The site on this DUF2691 domain-containing protein from Clostridium poses a mixed chemical problem. Its strands and loops present aromatic rings among charged and polar groups, so a binder has to cover the rings without burying a charge that has no partner.

The target sequence is: MKNIGIYFDFSNLVDNPLLTILNPISCELYNWEIFSNDIHLIGNDGKLVNDLLFNNIHFIDGETFYSTIKNSDYYLIFAGFNAFPKDKTYEHVGKYDKFLNSNCEIVIDIYDSVYTTILCKNAILLEEIYKNAIKNNFSKVRYLTDDDIRSNPYAIYA

The starting design is a 64-residue minibinder: MSVEEKKKKKLEKRPGLKLFLEEVKKKNFKSEEEILKAYEEYLRAKGYPPYNSEAMKEVIEILK

Predicted starting complex, target first:
């Protein structure tokens, strides 16, 4: 079976955890669909404010996507991002079969602050994402196959 | 650690589930099926389609 993704436990205790996850990904090579953005900004007093990291943004260029994450403090509950190469057409990806049959190259799905599923069609990049997760001490890091996704109760897509 | 303390610690790690269960208590649902359907609707509002998963089953176990 070919590896198509990775799993690991997410933590808001990691400093800028999305930036940490994105480190091996050249975000500027993609445009990003945001299908879940329950990602709450943190104010100067360390408390949540009534605003979201990607408020009312459903599609964003990779440069702005990356810089927005890099320059923000947030508390993440649900997050869902689909990456499309800039030279390709895109469409909403809300299911695994659609991911497979579309131009989407990367899915980042973080469910309820804990369950991270990342799908990636490029095997070399997938290996780099795996190594990065190990390097940064995320818990329960493992590869996922097609069968794992189809049978995994925690693989969730909009 | 007691069963109740384990449930409390799990909910502290799962803020989305914690918030959902607080809203469920206000509505006084009568069945597990009603709670699971409401949780699917909650998740759909967060951008997730309905599906059958172990994460859905955890809702019921925590309520017990």
């Amino acid at each position: 079976m070919k590896n198509i993704g990775i799993y690991f436990d997410f933590s808001n205790l990691v400093d800028n955890p999305l930036l940490t996850i994105l480190n091996p990904i050249s975000c500027e090579l993609y445009n990003w669909e945001i299908f879940s953005n329950d990602i709450h900004l943190i104010g100067n007093d360390g408390k949540l404010v009534n605003d979201l990291l990607f408020n009312n943004i459903h599609f964003i260029d990779g440069e702005t996507f990356y810089s927005t994450i890099k320059n923000s403090d947030y508390y993440l509950i649900f997050a869902g991002f689909n990456a499309f190469p800039k030279d390709k057409t895109y469409e909403h990806v809300g299911k695994y079969d659609k991911f497979l049959n579309s131009n989407c190259e990367i899915v980042i799905d973080i469910y309820d602050s804990v369950y991270t599923t990342i799908l990636c069609k490029n095997a070399i990049l997938l290996e780099e994402i795996y190594k990065n997760a190990i390097k940064n001490n995320f818990s329960k890091v493992r590869y996922l196959t097609d069968d794992d996704i189809r049978s995994n109760p925690y693989a969730i897509y909009a | 650690m007691s069963v109740e303390e384990k449930k409390k610690k799990k909910l502290e790690k799962r803020p989305g589930l914690k918030l959902f269960l607080e809203e469920v208590k206000k509505k006084n649902f009568k069945s597990e099926e009603e709670i699971l359907k409401a949780y699917e609707e909650y998740l759909r509002a967060k951008g997730y389609p309905p599906y059958n998963s172990e994460a859905m089953k955890e809702v019921i176990e925590i309520l017990k």

At the start, the binder's R14 and the backbone of its G16 and L17 surround the target's D112. Helix 3 lies over the target's F78 and Y111, the following loop places Y48 against the same rings, and helix 4 meets the target's P153 and Y154. All structures and binding effects here are computed, and none has been tested experimentally.

## Variant 1: R14H and Y39L

With R14H and Y39L, predicted binding is much weaker. The binder's R14, in the loop before helix 2, forms a salt bridge with target D112, while Y39 on helix 3 hydrogen bonds to target Y111. Histidine is mostly neutral and leucine has no hydroxyl, so either change could matter, but the variant has no reliable docking to inspect.

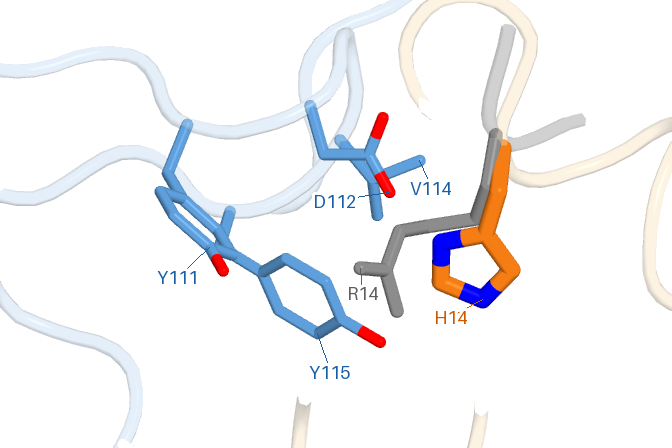
R14H, with the old side chain in gray, the new one in orange, and target Y111, D112, V114 and Y115 in blue. Throughout, dashed lines are the polar contacts of just the one model drawn; the text goes by what most predictions agree on, which may be fewer bonds.

## Variant 2: Y51F

Y51F leaves predicted affinity about the same, and it is not kept. Either ring at this loop position rests against target I156, suggesting that the hydroxyl adds little in this arrangement. The binder's E54 and A55 lose their packing against target Y154 at no evident cost.

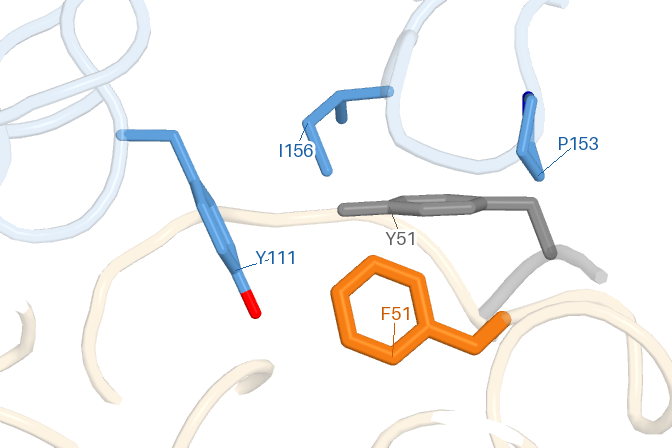
Y51F beside target Y111, P153 and I156.

## Variant 3: P15K and Y39R

Combining P15K with Y39R sends computed binding sharply down, and no convincing complex emerges. The binder's P15, at the start of helix 2, sits against target Y75, I77 and S113. That compact ring and the tyrosine that bonds to target Y111 both become long, flexible cations, which may suit these aromatic surfaces poorly. Their effects cannot be separated.

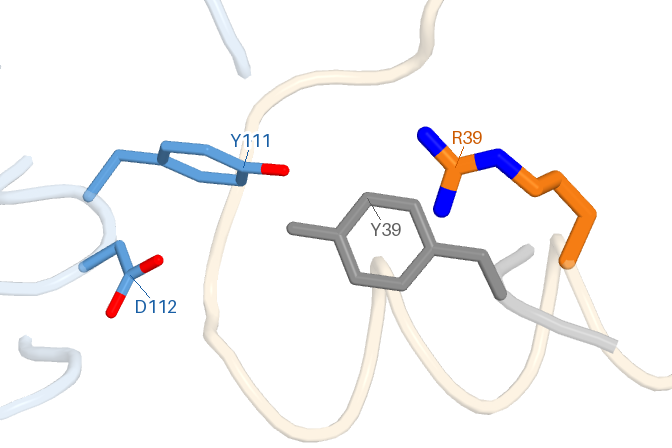
Y39R, laid onto the earlier pose, near target Y111 and D112.

## Variant 4: Y48P

The Y48P variant is predicted to bind far more weakly. This loop tyrosine lies against target residues including F78 and Y111, and hydrogen bonds to target D109 and the backbone of A79 and I110. Proline has neither the reach nor the hydroxyl, and it restricts the loop, which plausibly explains why the binder's placement becomes uncertain.

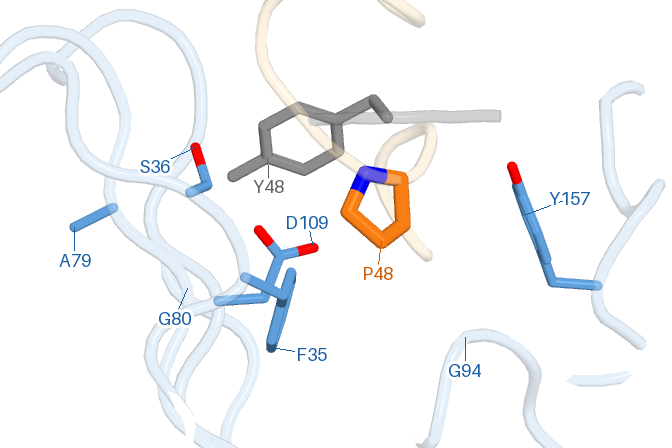
Y48P with target S36, A79, D109 and neighboring residues.

## Variant 5: G16Y and A55V

Predicted affinity decreases greatly with G16Y and A55V. The binder's G16, on helix 2, offers a backbone hydrogen bond to target D112, and A55 on helix 4 fits against target Y111 and Y154. Both changes add bulk where the proteins approach closely. Crowding at either is possible, though there is no dependable pose to confirm it.

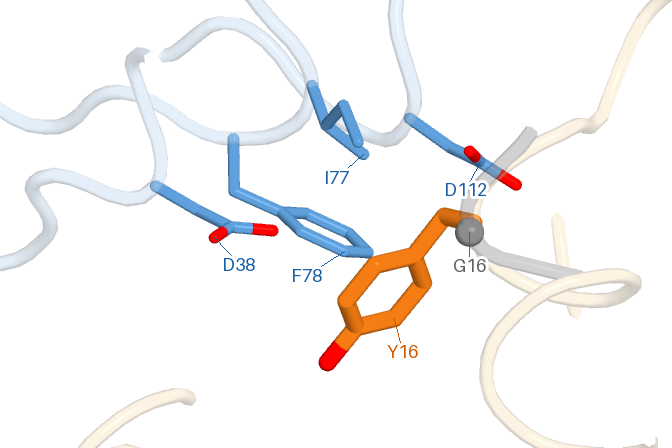
G16Y, superimposed on the earlier pose, with target D38, I77, F78 and D112.

## Variant 6: G16N

G16N alone makes predicted binding much weaker, leaving no well-defined complex. Asparagine retains the backbone NH that could bond to target D112, so the trouble probably comes from adding a side chain. Glycine may be what lets this end of helix 2 come close enough.

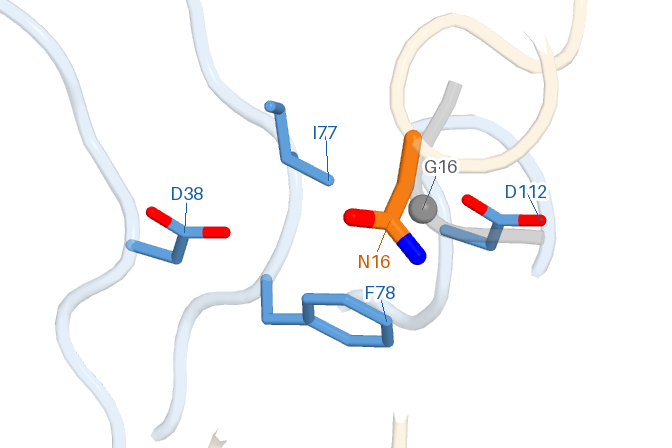
G16N among target D38, I77, F78 and D112.

## Variant 7: L17K

With L17K, computed binding goes down steeply. The binder's L17, also on helix 2, bonds to target D112 through its backbone, which lysine could do too, so that contact does not explain why the docking becomes unreliable. Perhaps the leucine supports the helix through hydrophobic packing within the binder.

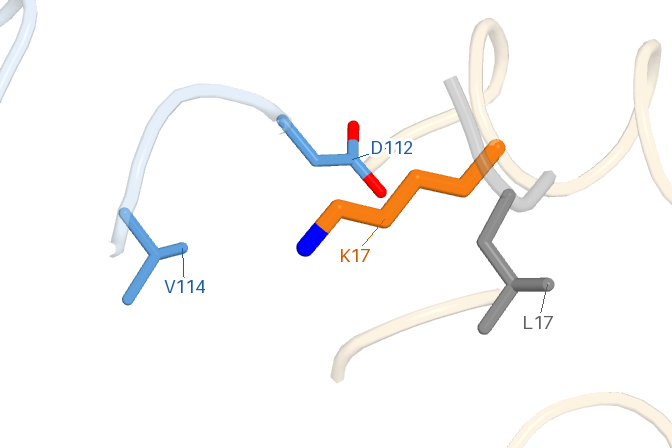
L17K, placed on the earlier pose, near target D112 and V114.

## Variant 8: K46P

K46P brings a large decrease in predicted affinity, with no trustworthy binding mode. From helix 3, the lysine pairs with target D38, lies against target F78 and makes a backbone hydrogen bond to target S36. Proline removes the charge and tends to disrupt helices, and both effects may contribute.

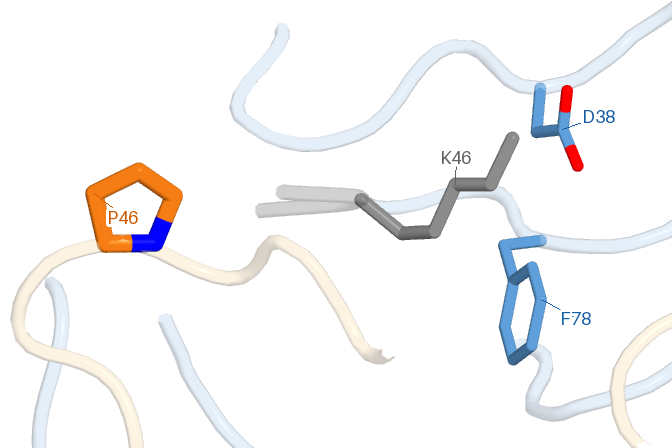
K46P, overlaid on the earlier pose, beside target D38 and F78.

## Variant 9: K25G

With K25G, predicted binding is much stronger, and this becomes the best design so far. Neither residue at this loop position makes lasting contact with the target, so the effect appears indirect, perhaps because glycine lets the helices settle differently.

The binder shifts, and new hydrogen bonds join its R14 to target Y115, its Y39 to target D112 and its Y48 to target D38. It gives up the R14 salt bridge to target D112, along with the packing of Y42 against target F78 and of L43 against target Y111.

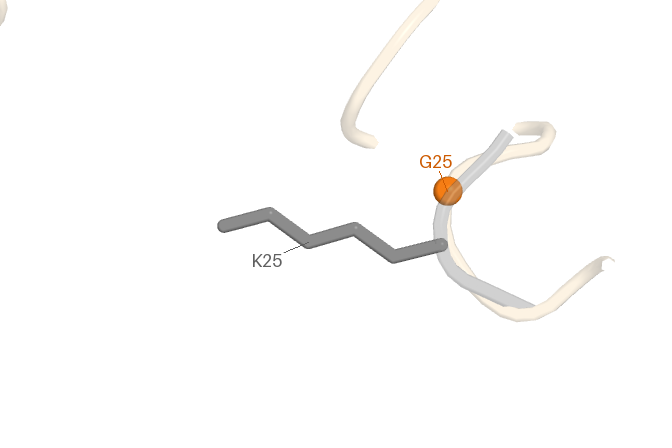
K25G, with the old binder laid onto the new pose and no target residue close enough to draw.

## Variant 10: R14L and P49H

Adding R14L and P49H to the K25G design makes computed binding drop sharply. Leucine still lies against target V114 and Y115 but cannot make arginine's hydrogen bond to Y115. In the loop after helix 3, P49 covers target F78 and Y111, whereas histidine moves to target Y157. The binder shifts, losing the Y39 bond to target D112 and the contacts of Y51 and S53 with target P153.

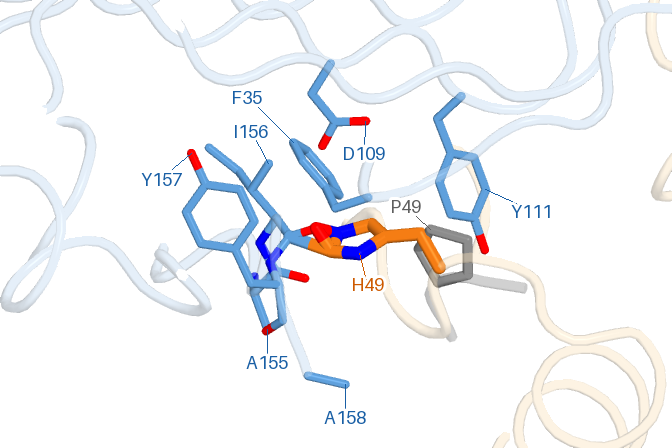
P49H in the double variant, with target D109, Y111, I156 and Y157.

## Variant 11: P49H

P49H on its own is predicted to bind more weakly than the K25G design. Histidine leaves target F78 and Y111 and only grazes target D109. The binder's Y39 switches from target D112 back to Y111, and the same contacts with target P153 disappear. Proline's packing and rigidity both seem useful. The milder loss here suggests that R14L adds harm in the preceding pair.

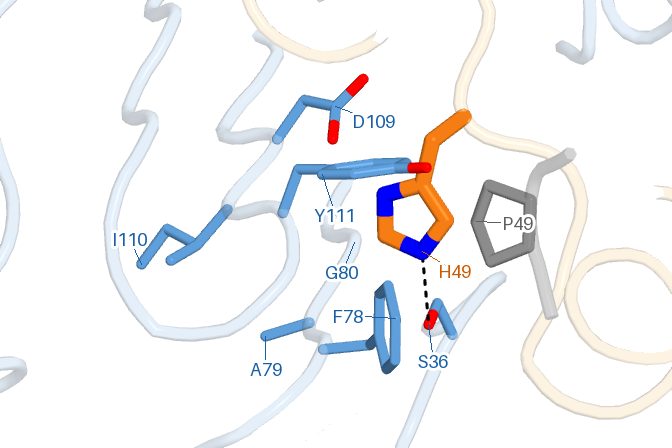
P49H alone, with target S36, F78, D109 and Y111.

## Variant 12: Y51G

Predicted affinity decreases with Y51G. In the best design so far, this loop tyrosine leans on target P153, while glycine makes only glancing contact with target Y111 and Y154. Removing the ring probably costs buried surface and may also loosen the loop.

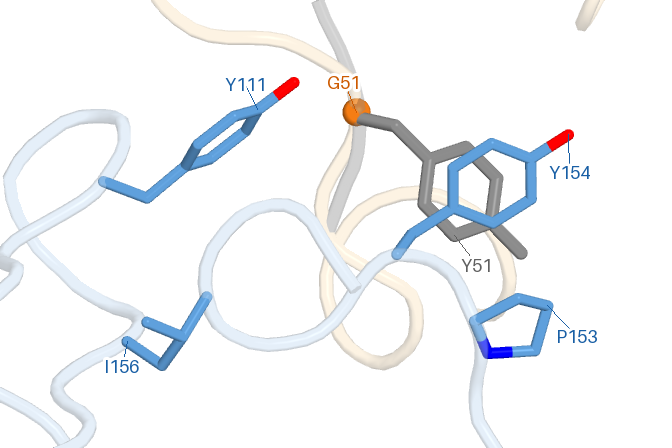
Y51G near target Y111, P153, Y154 and I156.

## Variant 13: Y51G and S53T

Y51G together with S53T gives much weaker predicted binding. The binder's S53, on helix 4, touches target N152 and P153 and shares a backbone hydrogen bond with P153. Threonine contacts and bonds to N152 alone, while the binder's M56 gains packing against target Y154. The pair fares worse than Y51G alone, so threonine seems to add a penalty, possibly because its branched side chain disturbs the start of the helix.

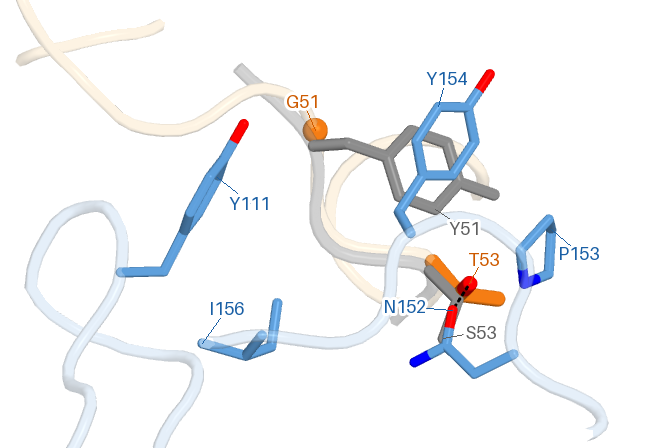
S53T and Y51G with target Y111, N152, P153 and Y154.

## Variant 14: P15H

Computed binding goes far down with P15H, and the binder can no longer be placed with any certainty. Here the proline is changed in isolation. Its small, rigid ring probably both fits against target Y75, I77 and S113 and helps start helix 2, roles that a larger, more polar histidine would fill poorly.

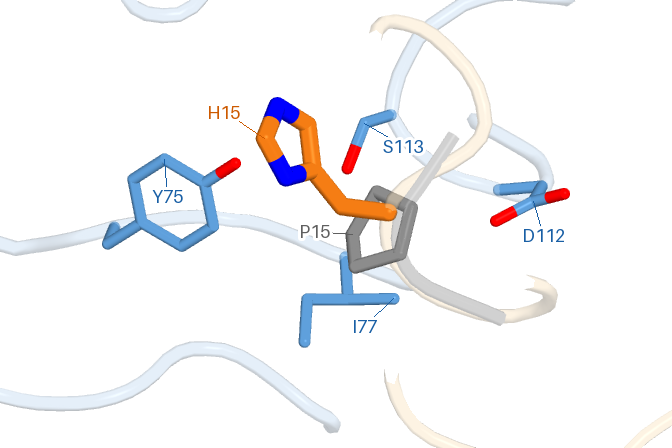
P15H beside target Y75, I77, D112 and S113.

## Variant 15: Y48R

Y48R is predicted to bind much more weakly. Arginine stays against target F78 and trades tyrosine's hydrogen bond with target D38 for one with S36 and a salt bridge with D109. Further along, the binder's Y51 loses its packing against target P153, and S53 loses its backbone bond there. The new charge pair apparently cannot repay the loss of the ring and these neighboring contacts.

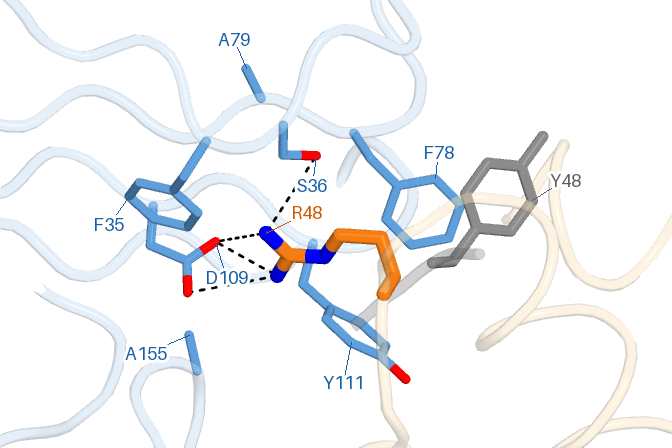
Y48R with target S36, F78, D109 and Y111.

## Variant 16: K13E and E23R

With K13E and E23R, predicted affinity increases, and both join K25G in the best design so far. Binder position 13, on helix 1, only brushes target S113 and V114, and glutamate drops lysine's faint contact with target D112. Position 23, on helix 2, has no persistent target contact either way. Altered electrostatics may be responsible, but neither change can be credited alone.

Elsewhere, the binder's Y39 now rests against target D112, K46 forms a salt bridge with target D38, and the P49 backbone bonds to target Y111. The binder's R14 stops packing against target Y115, and G16 and L17 release their backbone bonds to target D112.

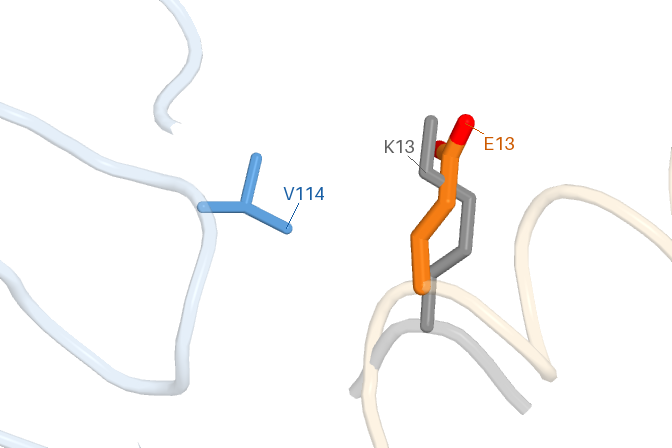
K13E near target V114.

## Variant 17: E54K and E58R

Predicted binding is far weaker after E54K and E58R. In the best design so far, these helix 4 glutamates pair with target R142 and K140 and hydrogen bond to target N152 and Y115, respectively. Reversing both charges would set cations against cations, a likely reason that no credible complex forms, although each change's share is unknown.

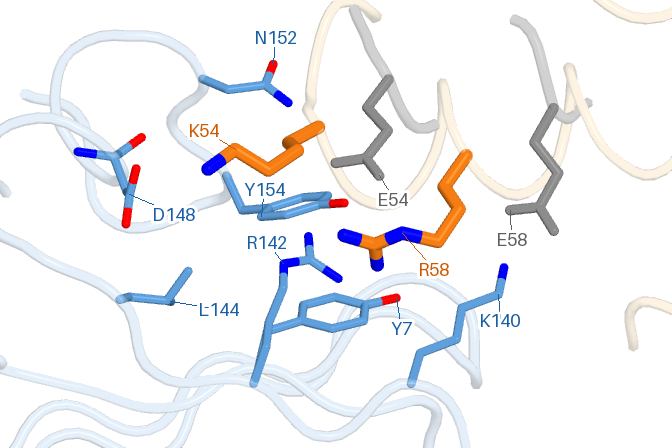
E54K and E58R, laid onto the earlier pose, with target K140, R142, N152 and Y154.

## Variant 18: P49H with E13 and R23 present

On this background, P49H greatly decreases predicted affinity. Proline lies against target Y111 and A155, with its backbone bonded to Y111, whereas histidine turns to target Y157 and bonds to its backbone. As the binder moves, Y39 leaves target D112 and L43 leaves target F78. The binder's G16 and L17 regain their bonds to D112, apparently without compensating. Proline again seems to hold the loop in register.

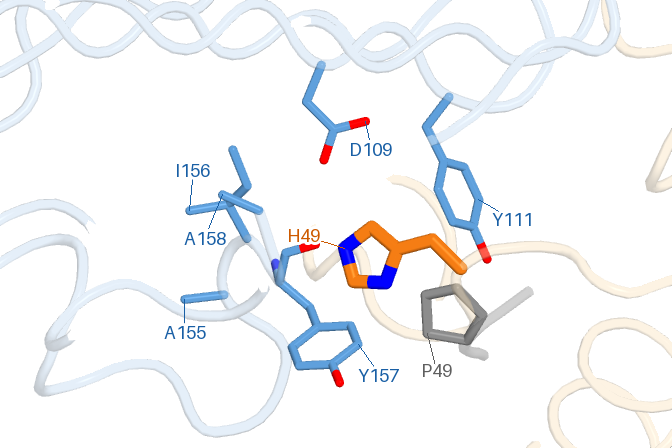
P49H with target Y111, A155, I156 and Y157.

## Variant 19: Y51G with E13 and R23 present

Here Y51G makes computed binding go down sharply. The tyrosine now sits against target Y111, D112 and Y115, bonding to D112 and, through its backbone, to Y111. Glycine hardly reaches the target. The binder shifts, recovering some older hydrogen bonds but pulling Y39 off target D112 and P15 off target S113. The ring's more central role may explain why removing it costs more than before.

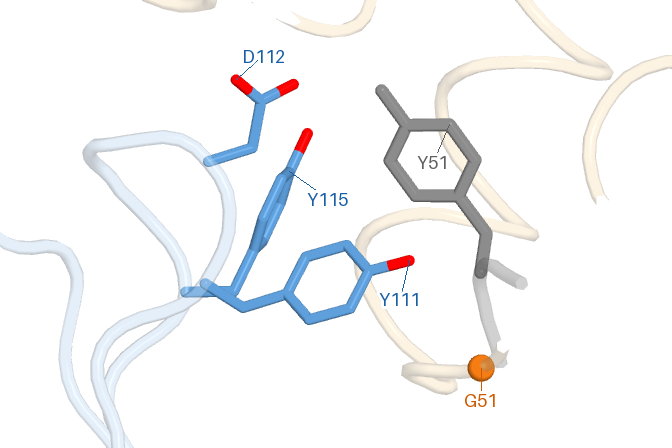
Y51G beside target Y111, D112 and Y115.

## What the predictions favor

The best design overall carries K13E, E23R and K25G. It has a well-defined modeled interface and is predicted to bind much more tightly than the starting design.

Its sequence is: MSVEEKKKKKLEERPGLKLFLERVGKKNFKSEEEILKAYEEYLRAKGYPPYNSEAMKEVIEILK

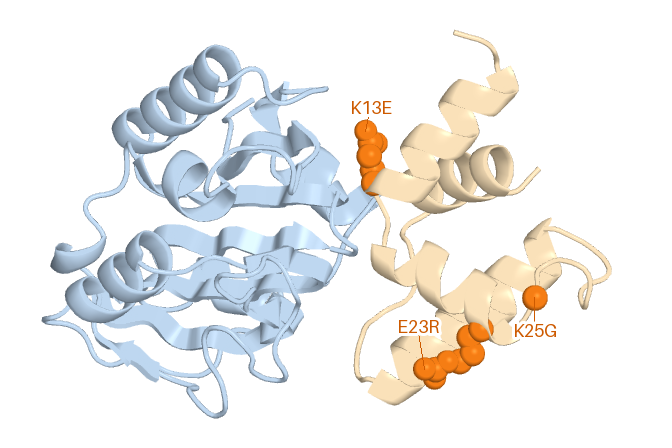
The final complex, with the target in pale blue, the binder in pale orange and the side chains that differ from the start as orange spheres.

The predicted gains come from changes at the edge of the interface or away from it, which seem to reposition existing contact residues. At the center, the predictions favor a binder loop with tyrosine at 48 against target F78, proline at 49 against target Y111, and an aromatic ring at 51. Phenylalanine is tolerated at 51 in the starting design, but in the final one Y51 joins Y39 in hydrogen bonding to target D112, so that tolerance may not carry over.

Around this center, the favored binder has a compact P15 against target Y75 and I77, a hydrophobic L43 against target F78, and an R14 able to bond to target Y115. On helix 4, it keeps a small polar S53 by target N152 and a small A55 by target Y115. Its charges complement the target's, with K46 facing target D38, and E54 and E58 facing target R142 and K140.

The predictions argue against proline at binder positions 46 or 48, arginine at 48, histidine at 15 or 49, glycine at 51, and reversing both helix 4 glutamates. At least in the starting arrangement, they also disfavor added bulk at 16 and lysine at 17. Overall, they favor a binder that keeps rings against the target's aromatic surface and supplies partners for the charges around it.